Client: The target is a response regulatory domain-containing protein from unclassified Acidobacteriota, possibly just one domain of it: MLVVGSAASFSPAFEELGRYGYRFEEVADTQAARTYLLRHPADAVLLCLPTARAEAQGAFAWLRDVKEELPVVVISGEADMQPYLAAMECGAFDYFTSLTPVAEMERVLANAVRWRRQKVA

The starting binder is a nanobody, numbered sequentially along its chain: QVQLVESGGGLVQAGDSLRLSCAASGRTFDIFAIAWFRQAPGKEREFVAAINWITGRPYYADSVRGRFTISKDNAKNTVNLRMNSLKSEDTAIYYCAARVRYDGYGPSRESVYDYWGQGTQVTVSS

The two are predicted to dock like this:
Amino acid sequence: MLVVGSAASFSPAFEELGRYGYRFEEVADTQAARTYLLRHPADAVLLCLPTARAEAQGAFAWLRDVKEELPVVVISGEADMQPYLAAMECGAFDYFTSLTPVAEMERVLANAVRWRRQKVA
Amino acid sequence: QVQLVESGGGLVQAGDSLRLSCAASGRTFDIFAIAWFRQAPGKEREFVAAINWITGRPYYADSVRGRFTISKDNAKNTVNLRMNSLKSEDTAIYYCAARVRYDGYGPSRESVYDYWGQGTQVTVSS
């Protein structure tokens, strides 16, 4: 999994997801993510977005230019549901927050990995 | 190849409810999402609702959010659109559409849907 942006509020959850076999590589921004994806495979992208719609739209535009069939899951450290509607409108594969139960986070990630592997195979 | 067949259209009165169904067949394993679009006479086709085939996550146009519910019946490979509190503005031909790729575009973009049904007429009288 490639994590784009600051995911500090997810650190305990990422440790627990590591016990399920998930690996997380973090990069600071979308430019670093492009560079990473040119040299390394990823099963999915975890995109840490602020609540602004324009930033979400810009982040998805670079994805369309870099990798086909790479799921983008939007994650938010905020409990607010406003980012969900913006993320889905912009083309997110799925979404969770820091308050989402880890079992549900794992289900979201499993669905994304399954889609990616089905399409890459 | 995916085939889609809509059913459930008809004539109803304002305030009534109606359920549309979209039956998918063929290579349904390839489906990423199913959406409903509608076209009123003299208007461009517009997005109504979509459901992710993998996750079950719905997404709605603002004009129908809270009134319409999209759901998937996994056993029957069908997507249902329950339309409550119907208005005369909801009168249109309703089309079911299937998308077989994920390329980072949102669900309301008509061009990402590769397979289309023939449409079913919904008419809401005042």

What does the site look like?

Consultant: Target F93 and W115 offer aromatic surfaces beside a loop running from K67 to P71, with charged R64, E89 and D94 nearby. The binder approaches with F32 in CDR1, I54, R57 and Y59 in CDR2, and a CDR3 stretch that includes Y102. Every structure and outcome here is a prediction, with no binding measurements behind it.

Client: The first trial puts G104Y, Y105K and R109S into CDR3. What happens?

Consultant: It ranks better and becomes the reference against which we compare. Binder G104 offers only a backbone hydrogen bond to target R64. Tyrosine packs against target F60, L63, R64, K67, L70 and V72, and hydrogen-bonds to the backbone of the target loop. Binder K105 gives up the old tyrosine's packing on R64, and position 109 makes no lasting contact either way. Filling the space at 104 is the likeliest benefit, though the mutations are not separated.

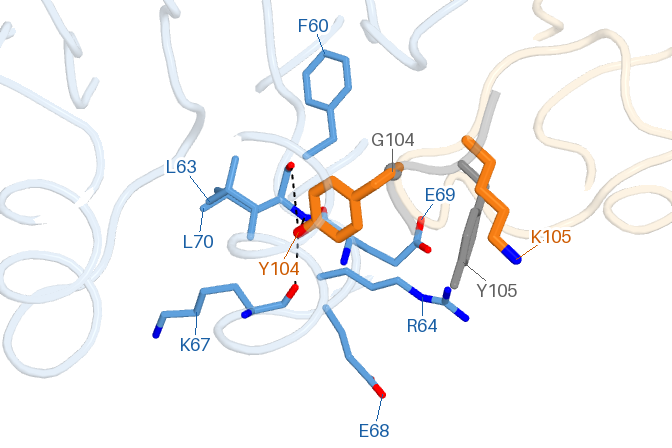
G104Y and Y105K near target F60, L63, R64 and L70, with old side chains gray, new ones orange and target residues blue. Here and below, any dashes link polar atoms that lie close in one sampled model; the text goes by what most predictions agree on, which may be fewer bonds.

Client: What about I54V in CDR2?

Consultant: The ranking is essentially unchanged, so the reference stays. Valine keeps isoleucine's packing on target N111 and W115 and also touches F93, while binder S108 loses a hydrogen bond to target E89. Either branched hydrophobic side chain seems to suit this patch.

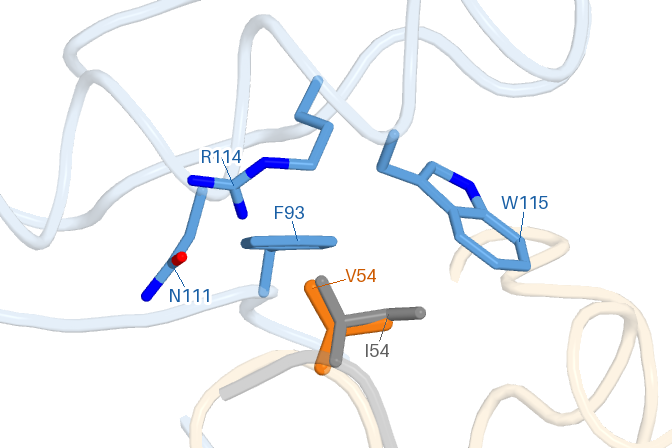
I54V with target F93, N111 and W115.

Client: And I54E, P58E and D103I together?

Consultant: That ranks far worse. Binder E54 forms a salt bridge with target R114 but abandons the packing on N111 and W115. Binder 103 loses its backbone hydrogen bond to target E69, and 58 makes no steady contact before or after. The salt bridge may be poor compensation for lost packing, but no single mutation can be blamed.

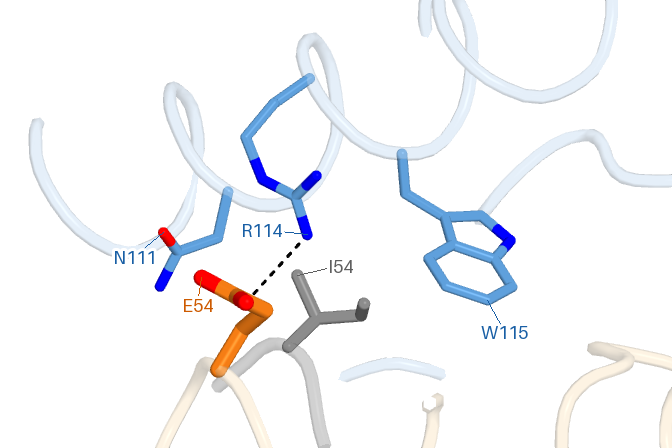
I54E with target N111, R114 and W115.

Client: Suppose I54V is paired with E110L in CDR3?

Consultant: The pair is predicted to bind better, and both mutations enter the reference. Binder V54 again packs on target F93, N111 and W115. Since I54V alone is neutral, E110L appears to make the difference, at least alongside valine. Neither residue at 110 holds a target contact, so the contacts leave the gain unexplained.

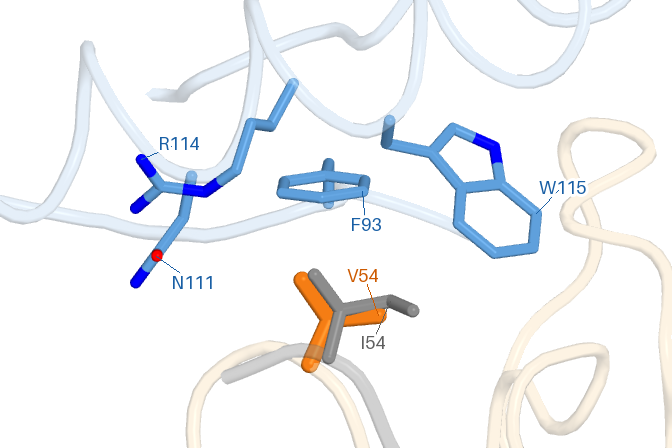
I54V with target F93, N111, R114 and W115.

Client: How do F32M, R57M and S108N fare?

Consultant: They rank far worse, and no reliable bound arrangement emerges. In the reference, binder F32 packs on target F93 and W115, R57 forms salt bridges with target D94 and E104, and S108 hydrogen-bonds to target E89. Methionine supplies neither a ring nor a charge, so several supports may be disappearing at once.

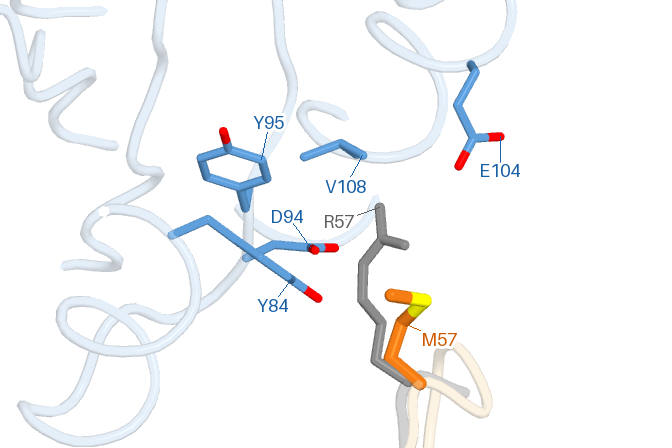
R57M laid onto the reference pose, with target D94, Y95 and E104.

Client: What does A33S do in CDR1?

Consultant: The modelled interaction gets much weaker. Neither alanine nor serine makes steady contact with the target, although binder D103 loses its backbone hydrogen bond to target E69. A hydroxyl here might disturb the packing beneath the binder's loops, but that is conjecture.

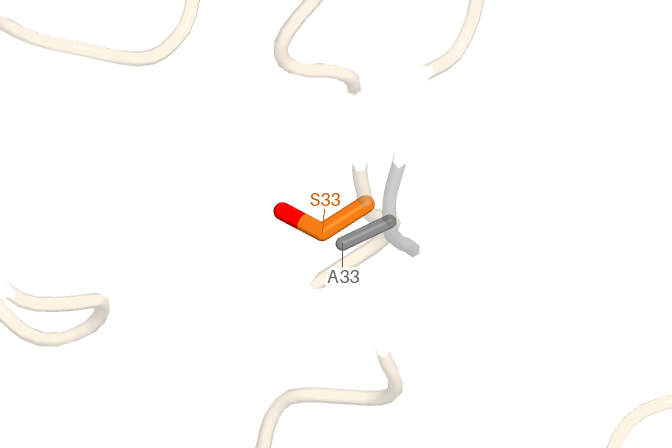
A33S, with no target residue close enough to be drawn.

Client: Back in CDR3, what about Y102T with G106A?

Consultant: This variant is predicted to bind far worse. Binder T102 retains hydrogen bonds to target E69 and G91 but loses tyrosine's packing on P71, G91, F93 and W115. Binder A106 gains packing and a backbone hydrogen bond with target E89, which glycine only grazes. I suspect the missing ring, though this pair cannot establish that.

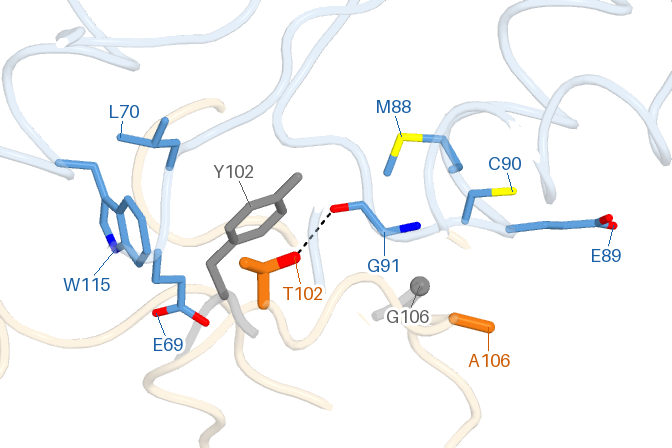
Y102T and G106A with target E69, E89, G91 and W115.

Client: And D103N, K105Y and S109T?

Consultant: The combination ranks worse. Binder N103 removes a negative charge near target E69, but the backbone hydrogen bond to that residue goes too. Binder Y105 restores packing on target R64, and 109 still has no steady contact. Relieving an apparent repulsion and adding packing are not enough in this combination.

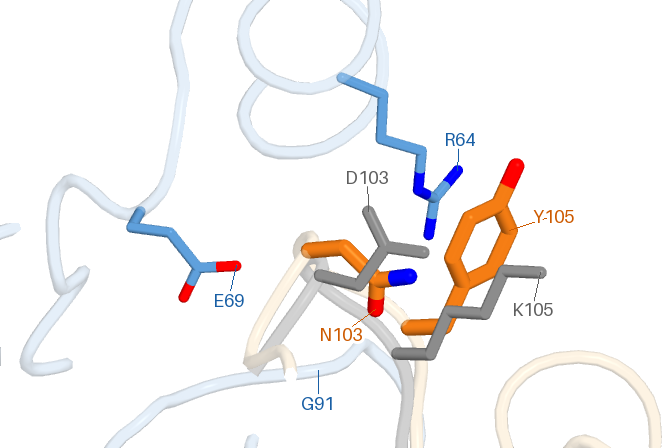
D103N and K105Y with target R64, E69 and G91.

Client: What if the only mutation is K105S?

Consultant: It ranks far worse. Lysine only brushes target R64 and G91, and serine does much the same, so direct contacts explain little. Binder D103 again loses its hydrogen bond to target E69, suggesting that lysine may help hold CDR3 in shape.

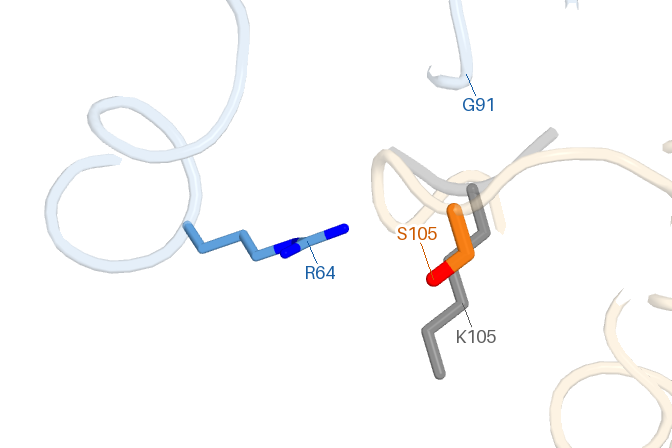
K105S with target R64 and G91.

Client: How about F32L with K105E?

Consultant: The modelled interaction gets weaker. Binder L32 still packs on target F93 and W115, and E105 gains a salt bridge with target R64. However, binder Y102 loses packing on target E69 and G91, and Y59 loses its hydrogen bond to E89. Either mutation could be responsible, and a new salt bridge again comes without an overall gain.

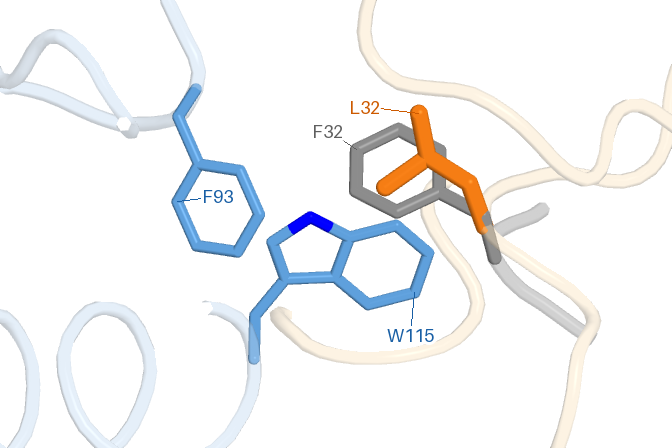
F32L with target F93 and W115.

Client: What comes of Y59F in CDR2?

Consultant: It ranks about level, and the reference keeps tyrosine. Phenylalanine cannot make the hydrogen bond to target E89, but its ring packs on both M88 and E89. The hydroxyl therefore looks dispensable.

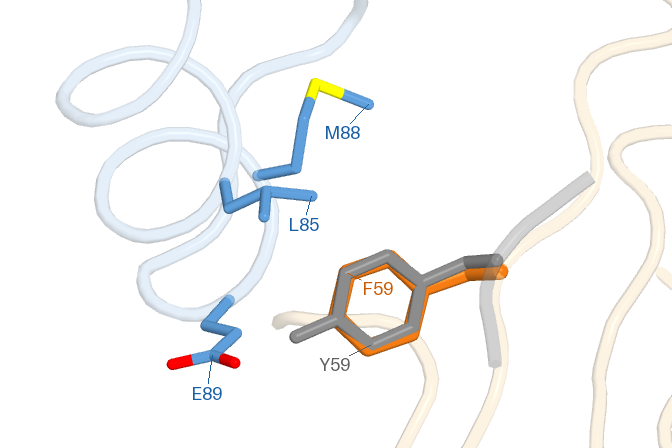
Y59F with target L85, M88 and E89.

Client: And its neighbor, with P58S?

Consultant: The modelled interaction gets stronger, and P58S joins the reference. Position 58 has no steady target contact with either residue. Next door, binder R57 gains a hydrogen bond to target Y95 and gives up its salt bridge with target E104, while binder Y59 loses its bond to E89. Removing proline's backbone constraint may let the arginine settle more favorably.

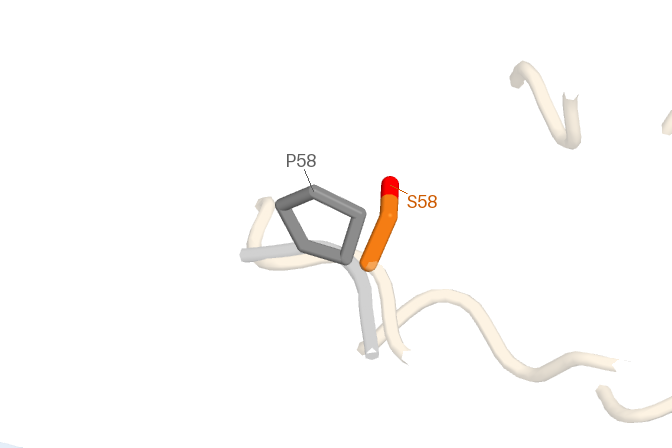
P58S, with no target residue near enough to be drawn.

Client: What about V54E with R101H?

Consultant: They rank far worse, with no dependable pose. In the reference, binder V54 packs on target N111 and W115, whereas R101 only skims target E69 and W115. Both variants with glutamate at 54 do badly, which fits a preference for a nonpolar side chain, though each carries other mutations.

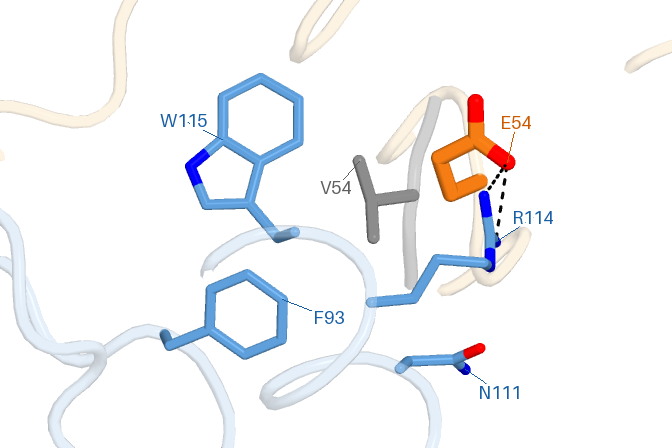
V54E with target F93, N111, R114 and W115.

Client: How does Y102L compare?

Consultant: It is predicted to bind far worse. Leucine packs on target E69, P71 and W115, but loses tyrosine's contacts with L70, A92 and F93, along with the hydrogen bond to the G91 backbone. Being hydrophobic is apparently insufficient here; the site seems to need tyrosine's flat ring, its hydroxyl or both.

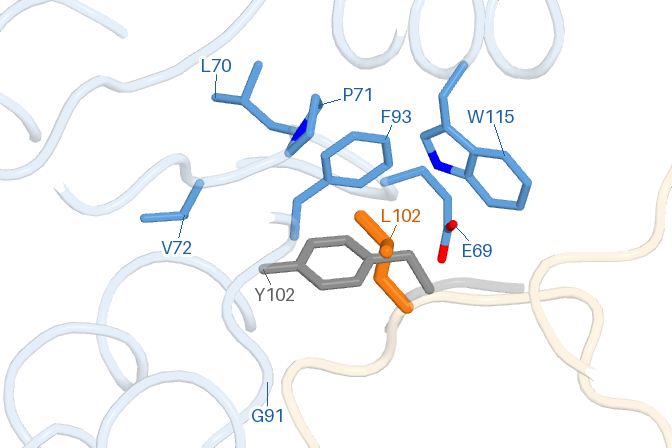
Y102L with target L70, P71, G91, F93 and W115.

Client: What happens with T55E in CDR2?

Consultant: The modelled interaction becomes much weaker. Threonine packs on target F93 and D94. Glutamate packs on N111 instead and brings its negative charge close to D94, while binder V54 loses contact with N111. Repulsion and disrupted packing are both plausible causes.

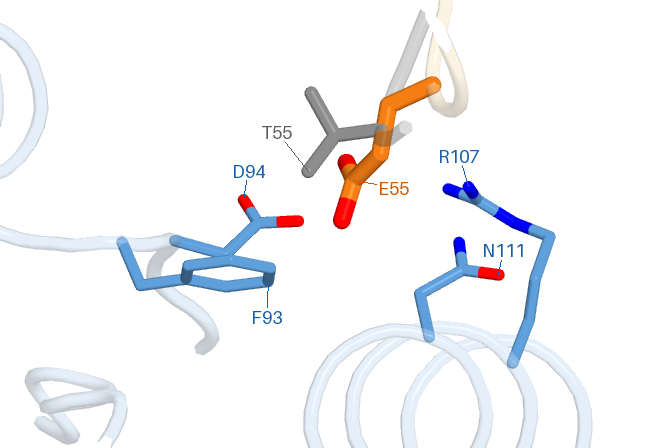
T55E with target F93, D94, R107 and N111.

Client: And Y102E?

Consultant: It ranks far worse, and no convincing complex is predicted. Binder Y102 lies against target L70, P71, A92 and F93, with E69 alongside. A carboxylate is probably ill suited to such a largely nonpolar spot beside an acid, and it lacks the ring, as threonine and leucine do.

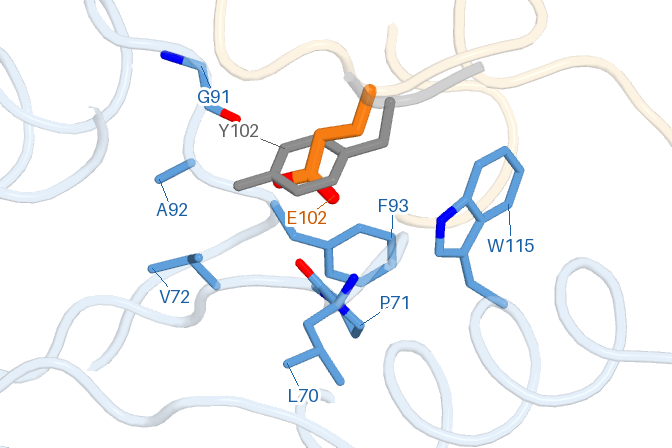
Y102E with target L70, P71, G91 and F93.

Client: What does F32P do?

Consultant: This variant also ranks far worse, with its placement on the target uncertain. Proline probably cannot replace phenylalanine's packing on target F93 and W115, and it may distort CDR1 as well.

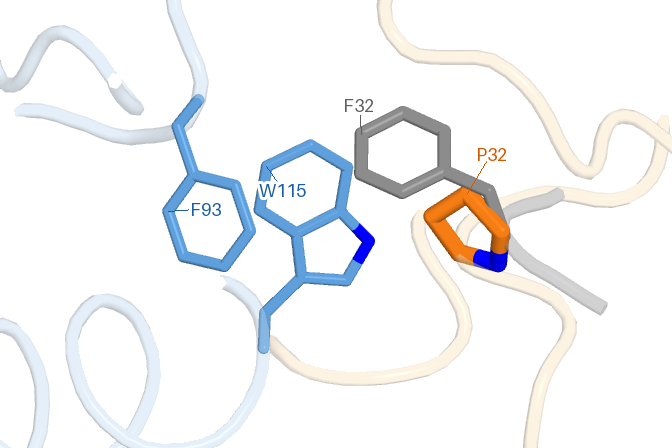
F32P with target F93 and W115.

Client: Which design comes out best overall?

Consultant: The one carrying I54V, P58S, G104Y, Y105K, R109S and E110L. It ranks far better than the start and has a confidently predicted interface. Its sequence is: QVQLVESGGGLVQAGDSLRLSCAASGRTFDIFAIAWFRQAPGKEREFVAAINWVTGRSYYADSVRGRFTISKDNAKNTVNLRMNSLKSEDTAIYYCAARVRYDYKGPSSLSVYDYWGQGTQVTVSS

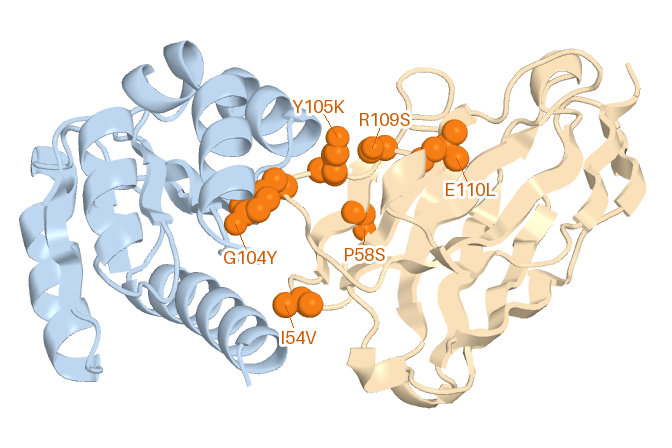
The whole final complex, with the target pale blue, the binder pale orange and side chains that differ from the start as orange spheres.

Client: So what does this target want from a binder?

Consultant: The predictions favor two tyrosines in CDR3. Binder Y102 covers the target surface from E69 to P71 and from G91 to F93, while Y104 packs on target L63, R64, L70 and V72. Both also hydrogen-bond to the target backbone. Between them, binder D103 bonds through its backbone to target E69 and, in the final design, forms a salt bridge with R64.

Around target F93 and W115, they favor phenylalanine at binder 32, valine or isoleucine at 54, and threonine at 55. Binder R57 supplies a positive partner for target D94, and either tyrosine or phenylalanine serves at 59. Residues with little direct contact count too: the preferred binder has A33, S58, L110 and K105, even though that lysine ends up near target R64.

The predictions argue against replacing binder Y102, putting proline at 32, or placing glutamate at 55 and probably at 54. They also discourage trading established packing for a new salt bridge, or assuming that a residue is free to change because it hardly touches the target.